Researcher: The target is a FeoA-like domain-containing protein from Thermodesulfobacteriota, and the binder is a nanobody.

Target sequence: MENTHHQHLPPAFPLAMATEGESVRIVSLRQGRKIQEKLLSMGIKVNDKIEVIHRQGKGAILIAKGSNRYAFGGGMALKIEVTREN

Starting design: QVQLQESGGGLVQPGGSLRLSCAASGLGGSIYYMGWFRQAPGKEREFVAMINESGSFTDYADSVKGRFTISRDNGKNTVYLQMDSLKPEDTAVYYCAAHQPLSPSSSPGENTQSWGQGTQVTVSS

Predicted starting complex, target first:
């Protein structure tokens, strides 16, 4: 079955591994439907650009999308995959 | 449910100062960040300032850096915004916000941000 959409994508990595000040783009890779529903309910979608603002201890992370701020616990930040944005 | 109550808004002349307060109460999980957003007539709500639970991290919008200072009481979920050198452009309703982390166990549609009712700040000559 060669009809896969093998694109030369930038390497994806967990949001939990992003550094403060880094801009990243959310990528949809094998994520559970519950996680995608939670992200969508916050207005966060695949292909959104976000900035990592601060990392709290225990893996928690604060991100910005435009004028909005969102906090994720460490478990959630491990399940969100991103690519570097420029 | 976290409930937020703002106070301290009012009318001041340009160059004046105000101190806003926000008290968080009610049943809720950990509050990782508290802060302030503002909304002027006809504009979208925008970020102003934020502080984490320990007070070791603060962040400010560029437009208020050097003029506004966010702080919090030890042992209380109360934050303050000291606003100095106020300008007409700072006129807005100021909302307190509390940010709780989204977890994998959260329900779809569960809010990760709680908002207060807002307090009006008017800077007018």
């Amino acid at each position: 079955m060669e009809n896969t959409h093998h694109q030369h994508l930038p390497p994806a990595f967990p949001l939990a591994m992003a550094t403060e000040g880094e801009s990243v783009r959310i990528v949809s890779l094998r994520q559970g439907r519950k996680i995608q529903e939670k992200l969508l309910s916050m207005g966060i979608k695949v292909n959104d650009k976000i900035e990592v603002i601060h990392r709290q201890g225990k893996g928690a992370i604060l991100i910005a999308k435009g004028s909005n701020r969102y906090a994720f616990g460490g478990g959630m930040a491990l399940k969100i995959e991103v690519t570097r944005e420029n | 449910q976290v409930q937020l109550q703002e106070s301290g808004g009012g009318l001041v002349q340009p160059g004046g100062s105000l101190r806003l307060s926000c008290a968080a109460s009610g049943l809720g999980g950990s509050i990782y960040y508290m802060g302030w957003f503002r909304q002027a007539p006809g504009k979208e709500r925008e970020f102003v300032a934020m502080i984490n639970e320990s007070g070791s991290f603060t962040d400010y919008a560029d437009s208020v850096k050097g003029r506004f200072t966010i702080s919090r009481d030890n042992g209380k979920n109360t934050v303050y915004l000291q606003m100095d050198s106020l300008k007409p452009e700072d006129t807005a309703v100021y909302y307190c916000a509390a940010h709780q982390p989204l977890s994998p166990s959260s329900s779809p549609g569960e809010n990760t941000q709680s908002w207060g009712q807002g307090t009006q700040v008017t800077v007018s000559s």

How does the nanobody sit?

Modeller: Every structure and effect here is computed from predicted complexes, not measured. Numbering is sequential along each chain, without an antibody scheme.

The binder's Tyr33 in CDR1, with Met50 and Phe57 in CDR2, covers target strands around His54 and Leu62, while its Asn52 hydrogen-bonds to target Gln56. Framework Phe37 and Phe47 lie against target Arg69. In CDR3, Leu102 makes backbone hydrogen bonds with target Ala71 and Gly73 and reaches the helices bearing Lys38 and Met76.

Researcher: What do His99Tyr and Pro108Phe, both in CDR3, do?

Modeller: This candidate is predicted to leave binding about unchanged. Tyr99 rests on target Arg69 and Ala71, which histidine only grazes, and Phe108 makes fuller contact with target Glu37. Binder Asn52 also gains packing on target His54. The extra contact brings no net benefit, so the starting design remains the baseline.

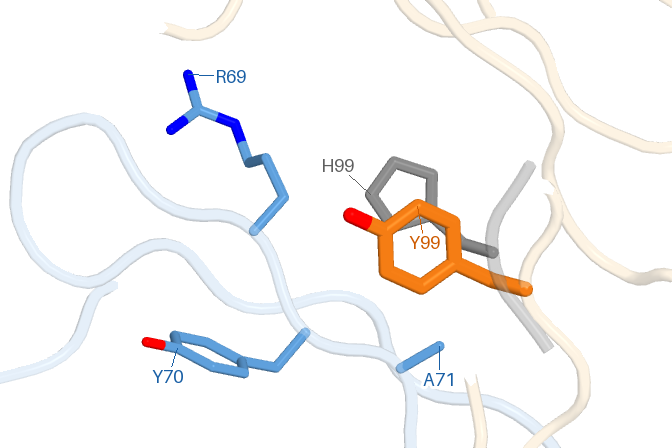
His99Tyr beside target Arg69, Tyr70 and Ala71, with the old side chain gray, the new one orange and target residues blue. Dashes in these pictures mark polar contacts in a single prediction; the discussion ignores those that don't recur across predictions.

Researcher: And Tyr32Met in CDR1 with Leu102Trp in CDR3?

Modeller: Predicted binding stays much the same. Methionine keeps tyrosine's contact with target Ala60. Tryptophan retains target Lys38 and Met76 and reaches Ile35, but gives up Phe72 and the backbone bonds to Ala71 and Gly73. Binder Pro104 also leaves target Lys79. Gains and losses may cancel, and neither edit is kept.

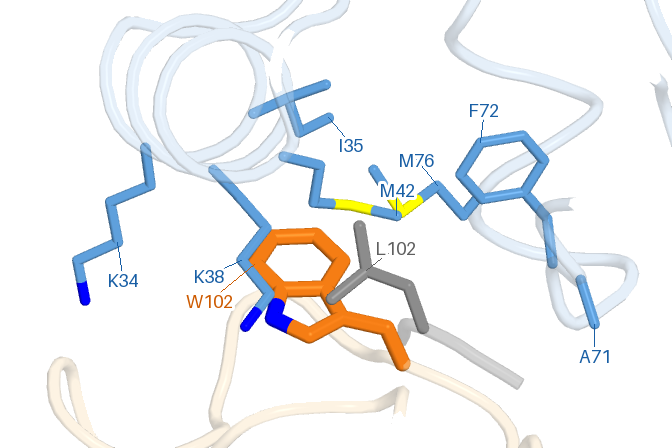
Leu102Trp among target Ile35, Lys38, Phe72 and Met76.

Researcher: What about Phe57Asp in CDR2?

Modeller: It is predicted to weaken binding greatly, and no reliable placement emerges for the binder. Phenylalanine covers target Ile53, His54 and Leu62. A short, charged aspartate probably cannot replace a ring on that largely nonpolar patch, so Phe57 stays.

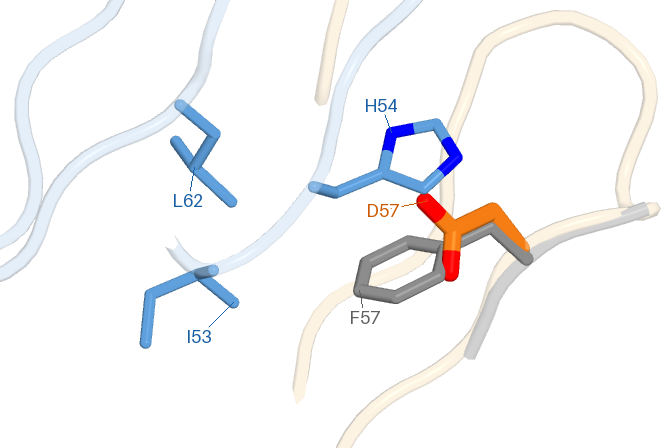
Phe57Asp laid onto the earlier pose, near target Ile53, His54 and Leu62.

Researcher: Suppose Phe57Ser comes with Leu102Arg?

Modeller: Again the prediction is far weaker binding, with an uncertain pose. Serine removes the same ring, while arginine puts a positive charge where leucine meets target Lys38, Phe72 and Met76. Either could be responsible, and both are dropped.

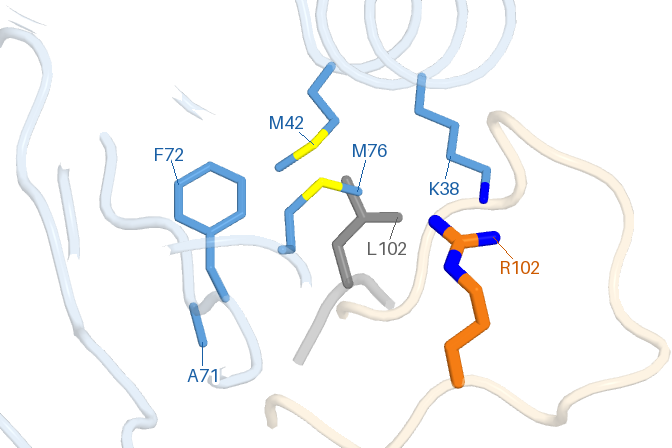
Leu102Arg laid onto the earlier pose, near target Lys38, Phe72 and Met76.

Researcher: How does Glu53Asp in CDR2 fare?

Modeller: It makes little difference to predicted binding. The shorter acid hydrogen-bonds to target Gln56, which glutamate only brushes, and binder Tyr32 settles against Gln56 too. An exposed hydrogen bond may gain little over bonding to water. The baseline stands.

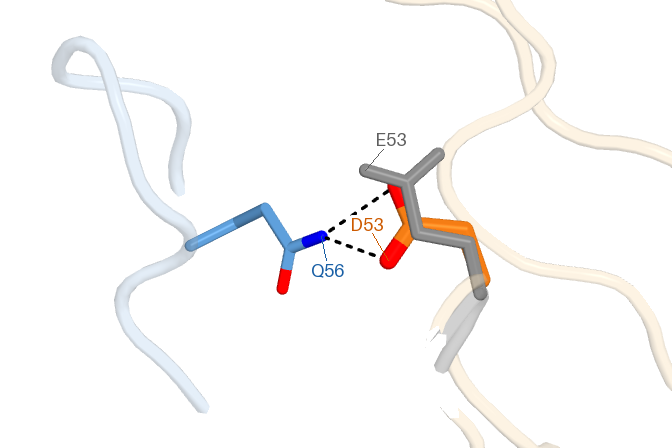
Glu53Asp beside target Gln56.

Researcher: What happens with His99Phe?

Modeller: This edit is predicted to strengthen binding greatly and enters the baseline. Phenylalanine lies against target Arg69, where histidine makes only glancing contact, and binder Phe47 gains a backbone hydrogen bond with target Ser67. An aromatic face suits arginine's long chain and flat charged end. Yet Tyr99 also reaches Arg69 without a net gain, so a ring is not the whole explanation. Its hydroxyl or the accompanying Pro108Phe might offset the benefit.

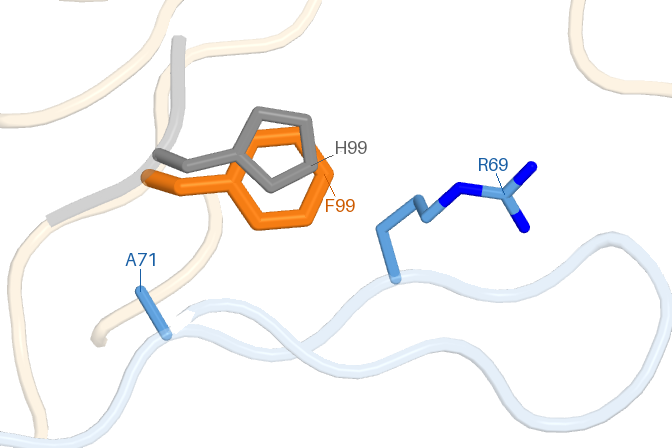
His99Phe beside target Arg69 and Ala71.

Researcher: And Gln100Leu, next door?

Modeller: Binding is predicted to weaken. Both side chains only skim target Ala71, so leucine finds little to bury itself against. The bond between binder Phe47 and target Ser67 disappears, suggesting an indirect effect on how the binder sits. Gln100 stays.

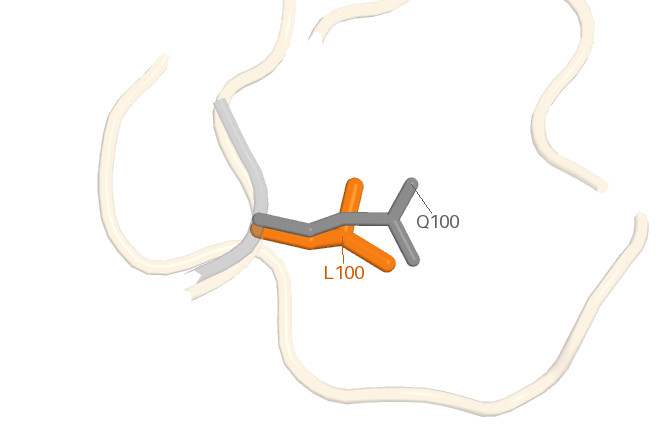
Gln100Leu, with no target residue close enough to be drawn.

Researcher: What does Pro104Gly do in CDR3?

Modeller: It is predicted to weaken binding and is not kept. Proline rests on target Gly75, Met76 and Lys79, whereas glycine makes only faint contact with Gln31, Ile35 and Met76. Having no side chain, glycine may leave the loop too flexible.

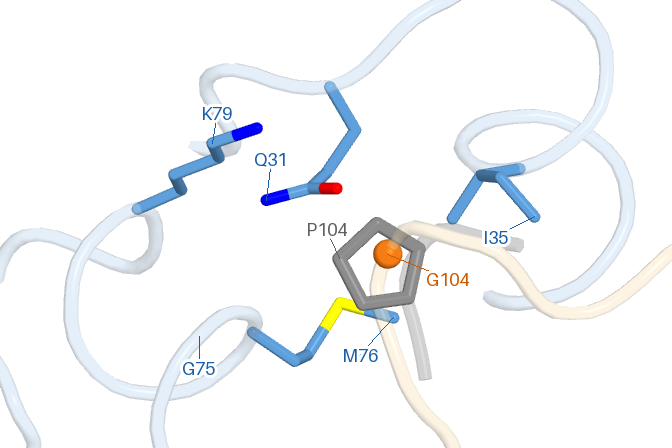
Pro104Gly near target Gln31, Ile35, Gly75, Met76 and Lys79.

Researcher: How about Glu53Asp together with Pro104Ala?

Modeller: The pair is predicted to strengthen binding, and both join Phe99 in the baseline. Asp53 again hydrogen-bonds to target Gln56. Alanine trades proline's packing for the same light contacts as glycine, though it restrains the backbone more than glycine does. Glu53Asp alone is neutral on the starting design, but neither edit appears alone alongside Phe99, so the credit cannot be divided.

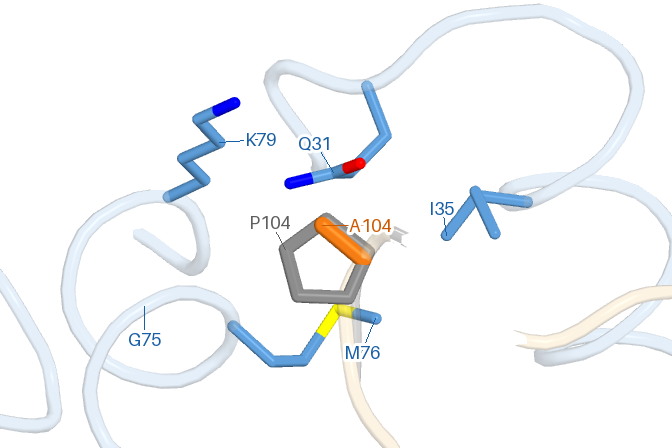
Pro104Ala near target Gln31, Ile35, Gly75, Met76 and Lys79.

Researcher: What of Tyr32Gln with Asp59Trp in CDR2?

Modeller: Together they are predicted to weaken binding sharply. Gln32 keeps target Ala60 and swaps packing on Gln56 for a hydrogen bond. Trp59 presses on target Ile53 and Arg69, which aspartate scarcely reaches. However, binder Phe47 loses target Ser67, and binder Phe57 loses target Leu62. The bulky tryptophan may displace its neighbours, though it is not isolated here. The baseline keeps neither edit.

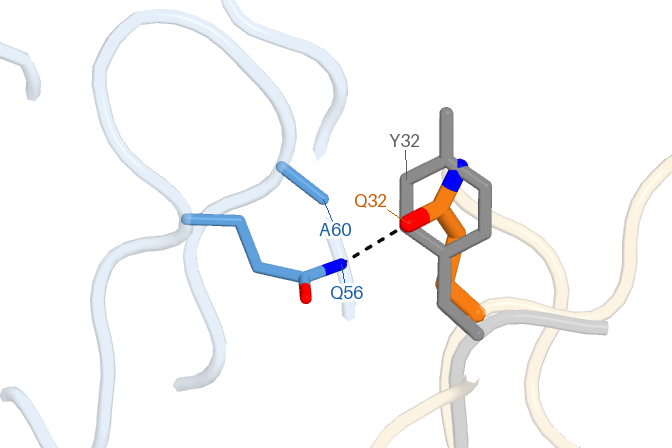
Tyr32Gln beside target Gln56 and Ala60.

Researcher: And Ser107Leu in CDR3?

Modeller: No real change in binding is predicted. Serine just brushes target Lys38, and leucine finds no lasting partner. The position probably lies outside the useful interface, and the edit is left out.

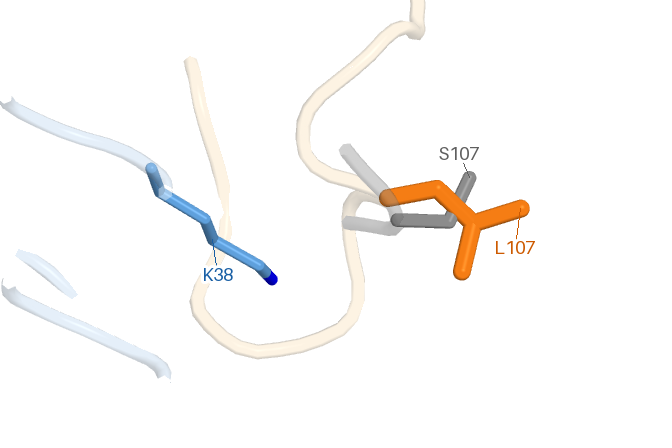
Ser107Leu near target Lys38.

Researcher: What do Phe57Glu and Asp59Arg do?

Modeller: They are predicted to weaken binding severely, leaving no trustworthy pose, and are discarded. Glutamate removes the ring from target Ile53, His54 and Leu62, while Arg59 could bring like charge near target Arg69. Losing Phe57 may be enough, given the aspartate result there.

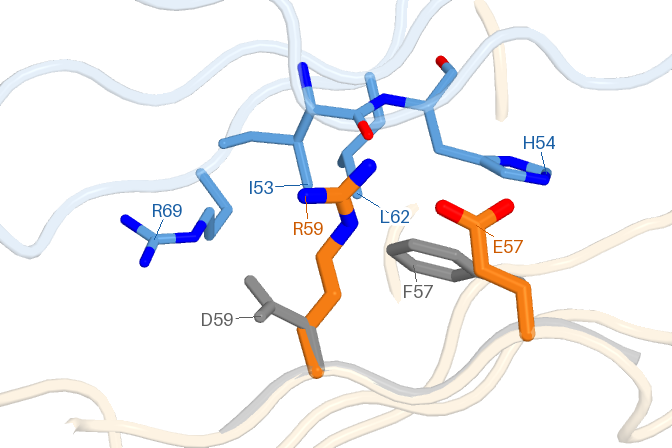
Phe57Glu and Asp59Arg laid onto the earlier pose, near target Ile53, His54, Leu62 and Arg69.

Researcher: How does Gln100Leu behave on the present baseline?

Modeller: Once more it is predicted to weaken binding. The faint contact with target Ala71 is unchanged, but binder Phe47 and Phe57 lose their packing on target Ser67 and Leu62, respectively. Glutamine is retained and may help shape the loop, though the local contacts do not show how.

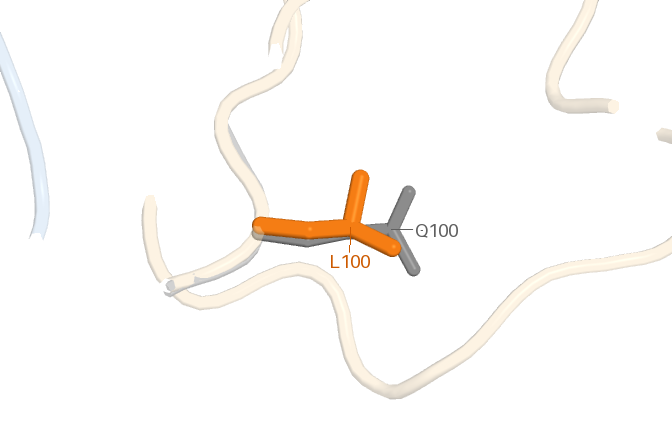
Gln100Leu, with no target residue within drawing range.

Researcher: What about Pro101Lys with Asn111Asp, both in CDR3?

Modeller: This candidate is predicted to bind much more weakly and is set aside. Proline sits on target Phe72, but lysine holds no stable contact. Position 111 moves from grazing target Lys38 to grazing Phe72, and the whole pose shifts. Binder Asp59 gains a salt bridge with target Arg69, and binder Phe99 reaches target Ala71, but framework Phe37 loses Arg69 and Phe47 loses Ser67. Proline may brace the loop, although either edit could cause the shift.

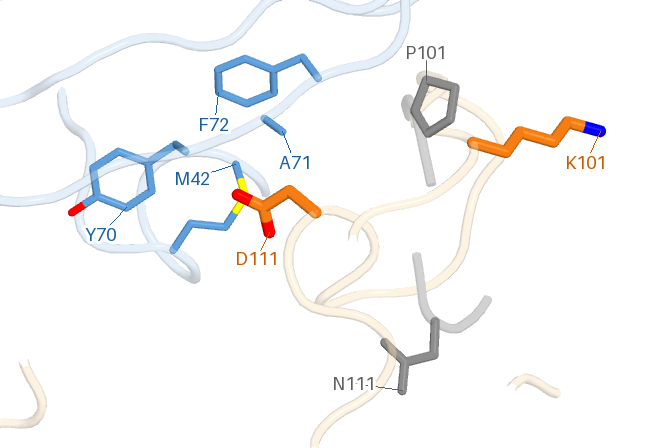
Pro101Lys and Asn111Asp, with the old binder laid onto the new pose, near target Met42, Tyr70, Ala71 and Phe72.

Researcher: And Tyr32Leu with Ser103Asp in CDR3?

Modeller: These are predicted to strengthen binding, and both enter the baseline. Leucine gives up tyrosine's packing on target Gln56 and only skims Ala60. Serine lightly contacts target Met76, and aspartate extends that light contact to Gly73 and Gly74. An acid can suit the exposed backbone amides at the start of a helix, but these contacts do not explain the gain or show which edit supplies it.

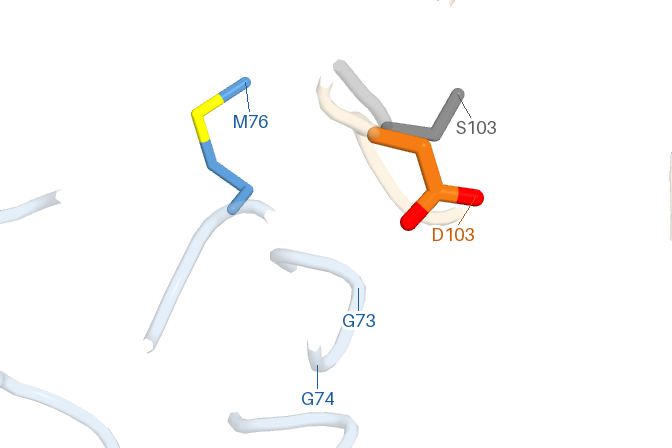
Ser103Asp near target Gly73, Gly74 and Met76.

Researcher: What does Pro108Leu do?

Modeller: Predicted binding holds about level, so proline stays. In this baseline it rests on target Lys34, while leucine rests on Lys38 instead. Both make a backbone hydrogen bond to Lys38, so the edit seems to exchange one lysine contact for another.

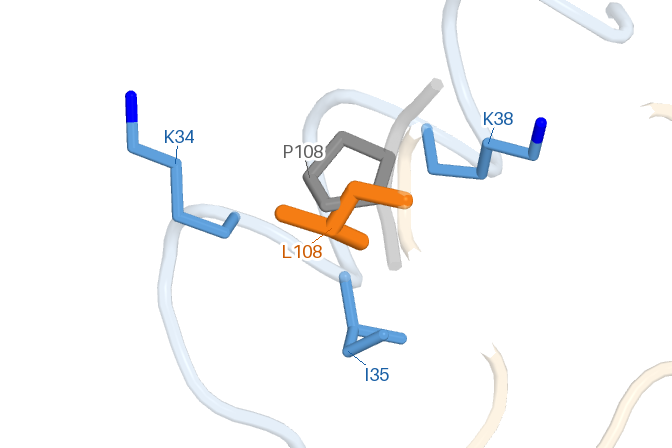
Pro108Leu near target Lys34, Ile35 and Lys38.

Researcher: How do Tyr33His and Asn52Tyr fare?

Modeller: A large loss of binding is predicted, with no dependable pose. Tyr33 hydrogen-bonds to target His54 and covers Leu62 and Ala71, a span histidine may be too short for. Asn52 bonds to target Gln56, where tyrosine may be too bulky. Their effects cannot be separated, and neither is adopted.

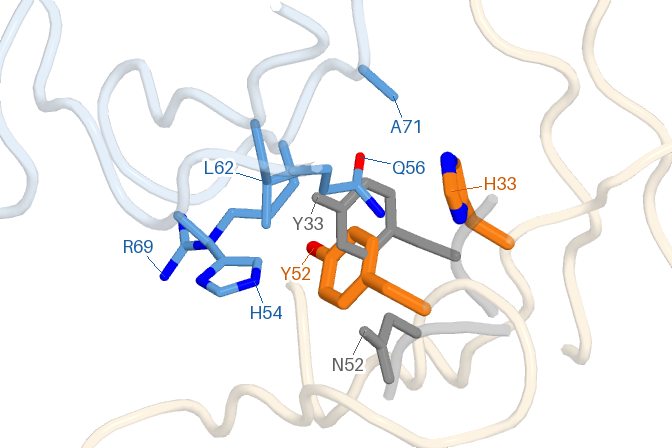
Tyr33His and Asn52Tyr laid onto the earlier pose, near target His54, Gln56, Leu62 and Ala71.

Researcher: And Ala104Val?

Modeller: It is predicted to leave binding essentially as it is. Valine packs against target Gly75 and Lys79, where alanine has only slight contacts. Binder Asp103 also gains packing on target Gly73 and hydrogen bonds to the backbone of Gly75 and Met76. The contacts do not reveal why this fails to add up to a gain. Alanine stays.

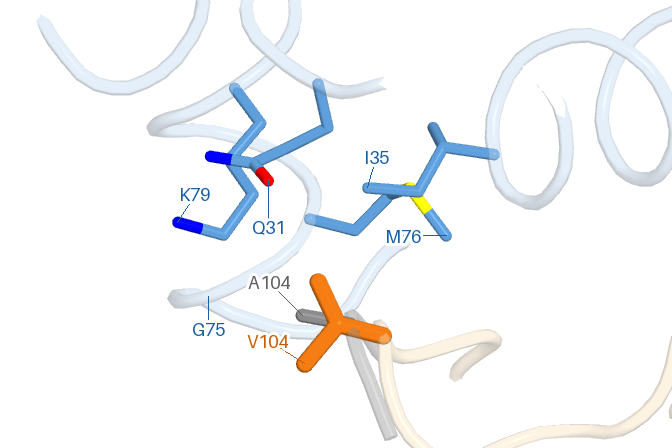
Ala104Val near target Gln31, Ile35, Gly75, Met76 and Lys79.

Researcher: Which design comes out best overall?

Modeller: The one carrying Tyr32Leu, Glu53Asp, His99Phe, Ser103Asp and Pro104Ala. It is predicted to bind far more strongly than the start, with a confidently modelled interface.

Final design: QVQLQESGGGLVQPGGSLRLSCAASGLGGSILYMGWFRQAPGKEREFVAMINDSGSFTDYADSVKGRFTISRDNGKNTVYLQMDSLKPEDTAVYYCAAFQPLDASSSPGENTQSWGQGTQVTVSS

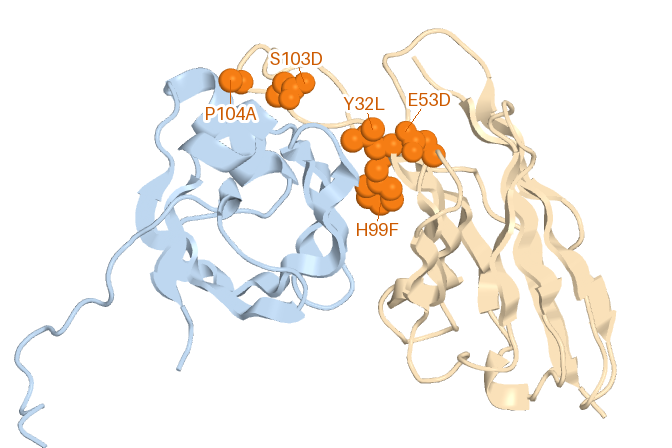
The final complex, with the target pale blue, the binder pale orange and side chains that differ from the start as orange spheres.

Researcher: So what does this target want from a binder?

Modeller: The predictions favor aromatic and nonpolar cover for its strands. Binder Phe57 lies over target Ile53, His54 and Leu62, supported by Tyr33 and Met50. Binder Phe37, Phe47 and Phe99 gather around target Arg69, with phenylalanine at 99 the clearest single gain. Small polar side chains, the binder's Asn52 and Asp53, meet target Gln56.

Toward the helices, the favored design keeps Leu102 against target Leu39, Phe72 and Met76, with its backbone bonded to Ala71 and Gly73. It also retains Gln100 and Pro101, accepts alanine or valine at 104, and carries Leu32 and Asp103 as a pair.

The predictions argue against polar or charged replacements for Phe57, leucine at 100 and glycine at 104. Changing Tyr33 with Asn52, or Pro101 with Asn111, also looks costly. Candidates with added bulk at 107 or 108 gain nothing, and new contacts are a poor bargain when the binder's Phe47 and Phe57 lose theirs.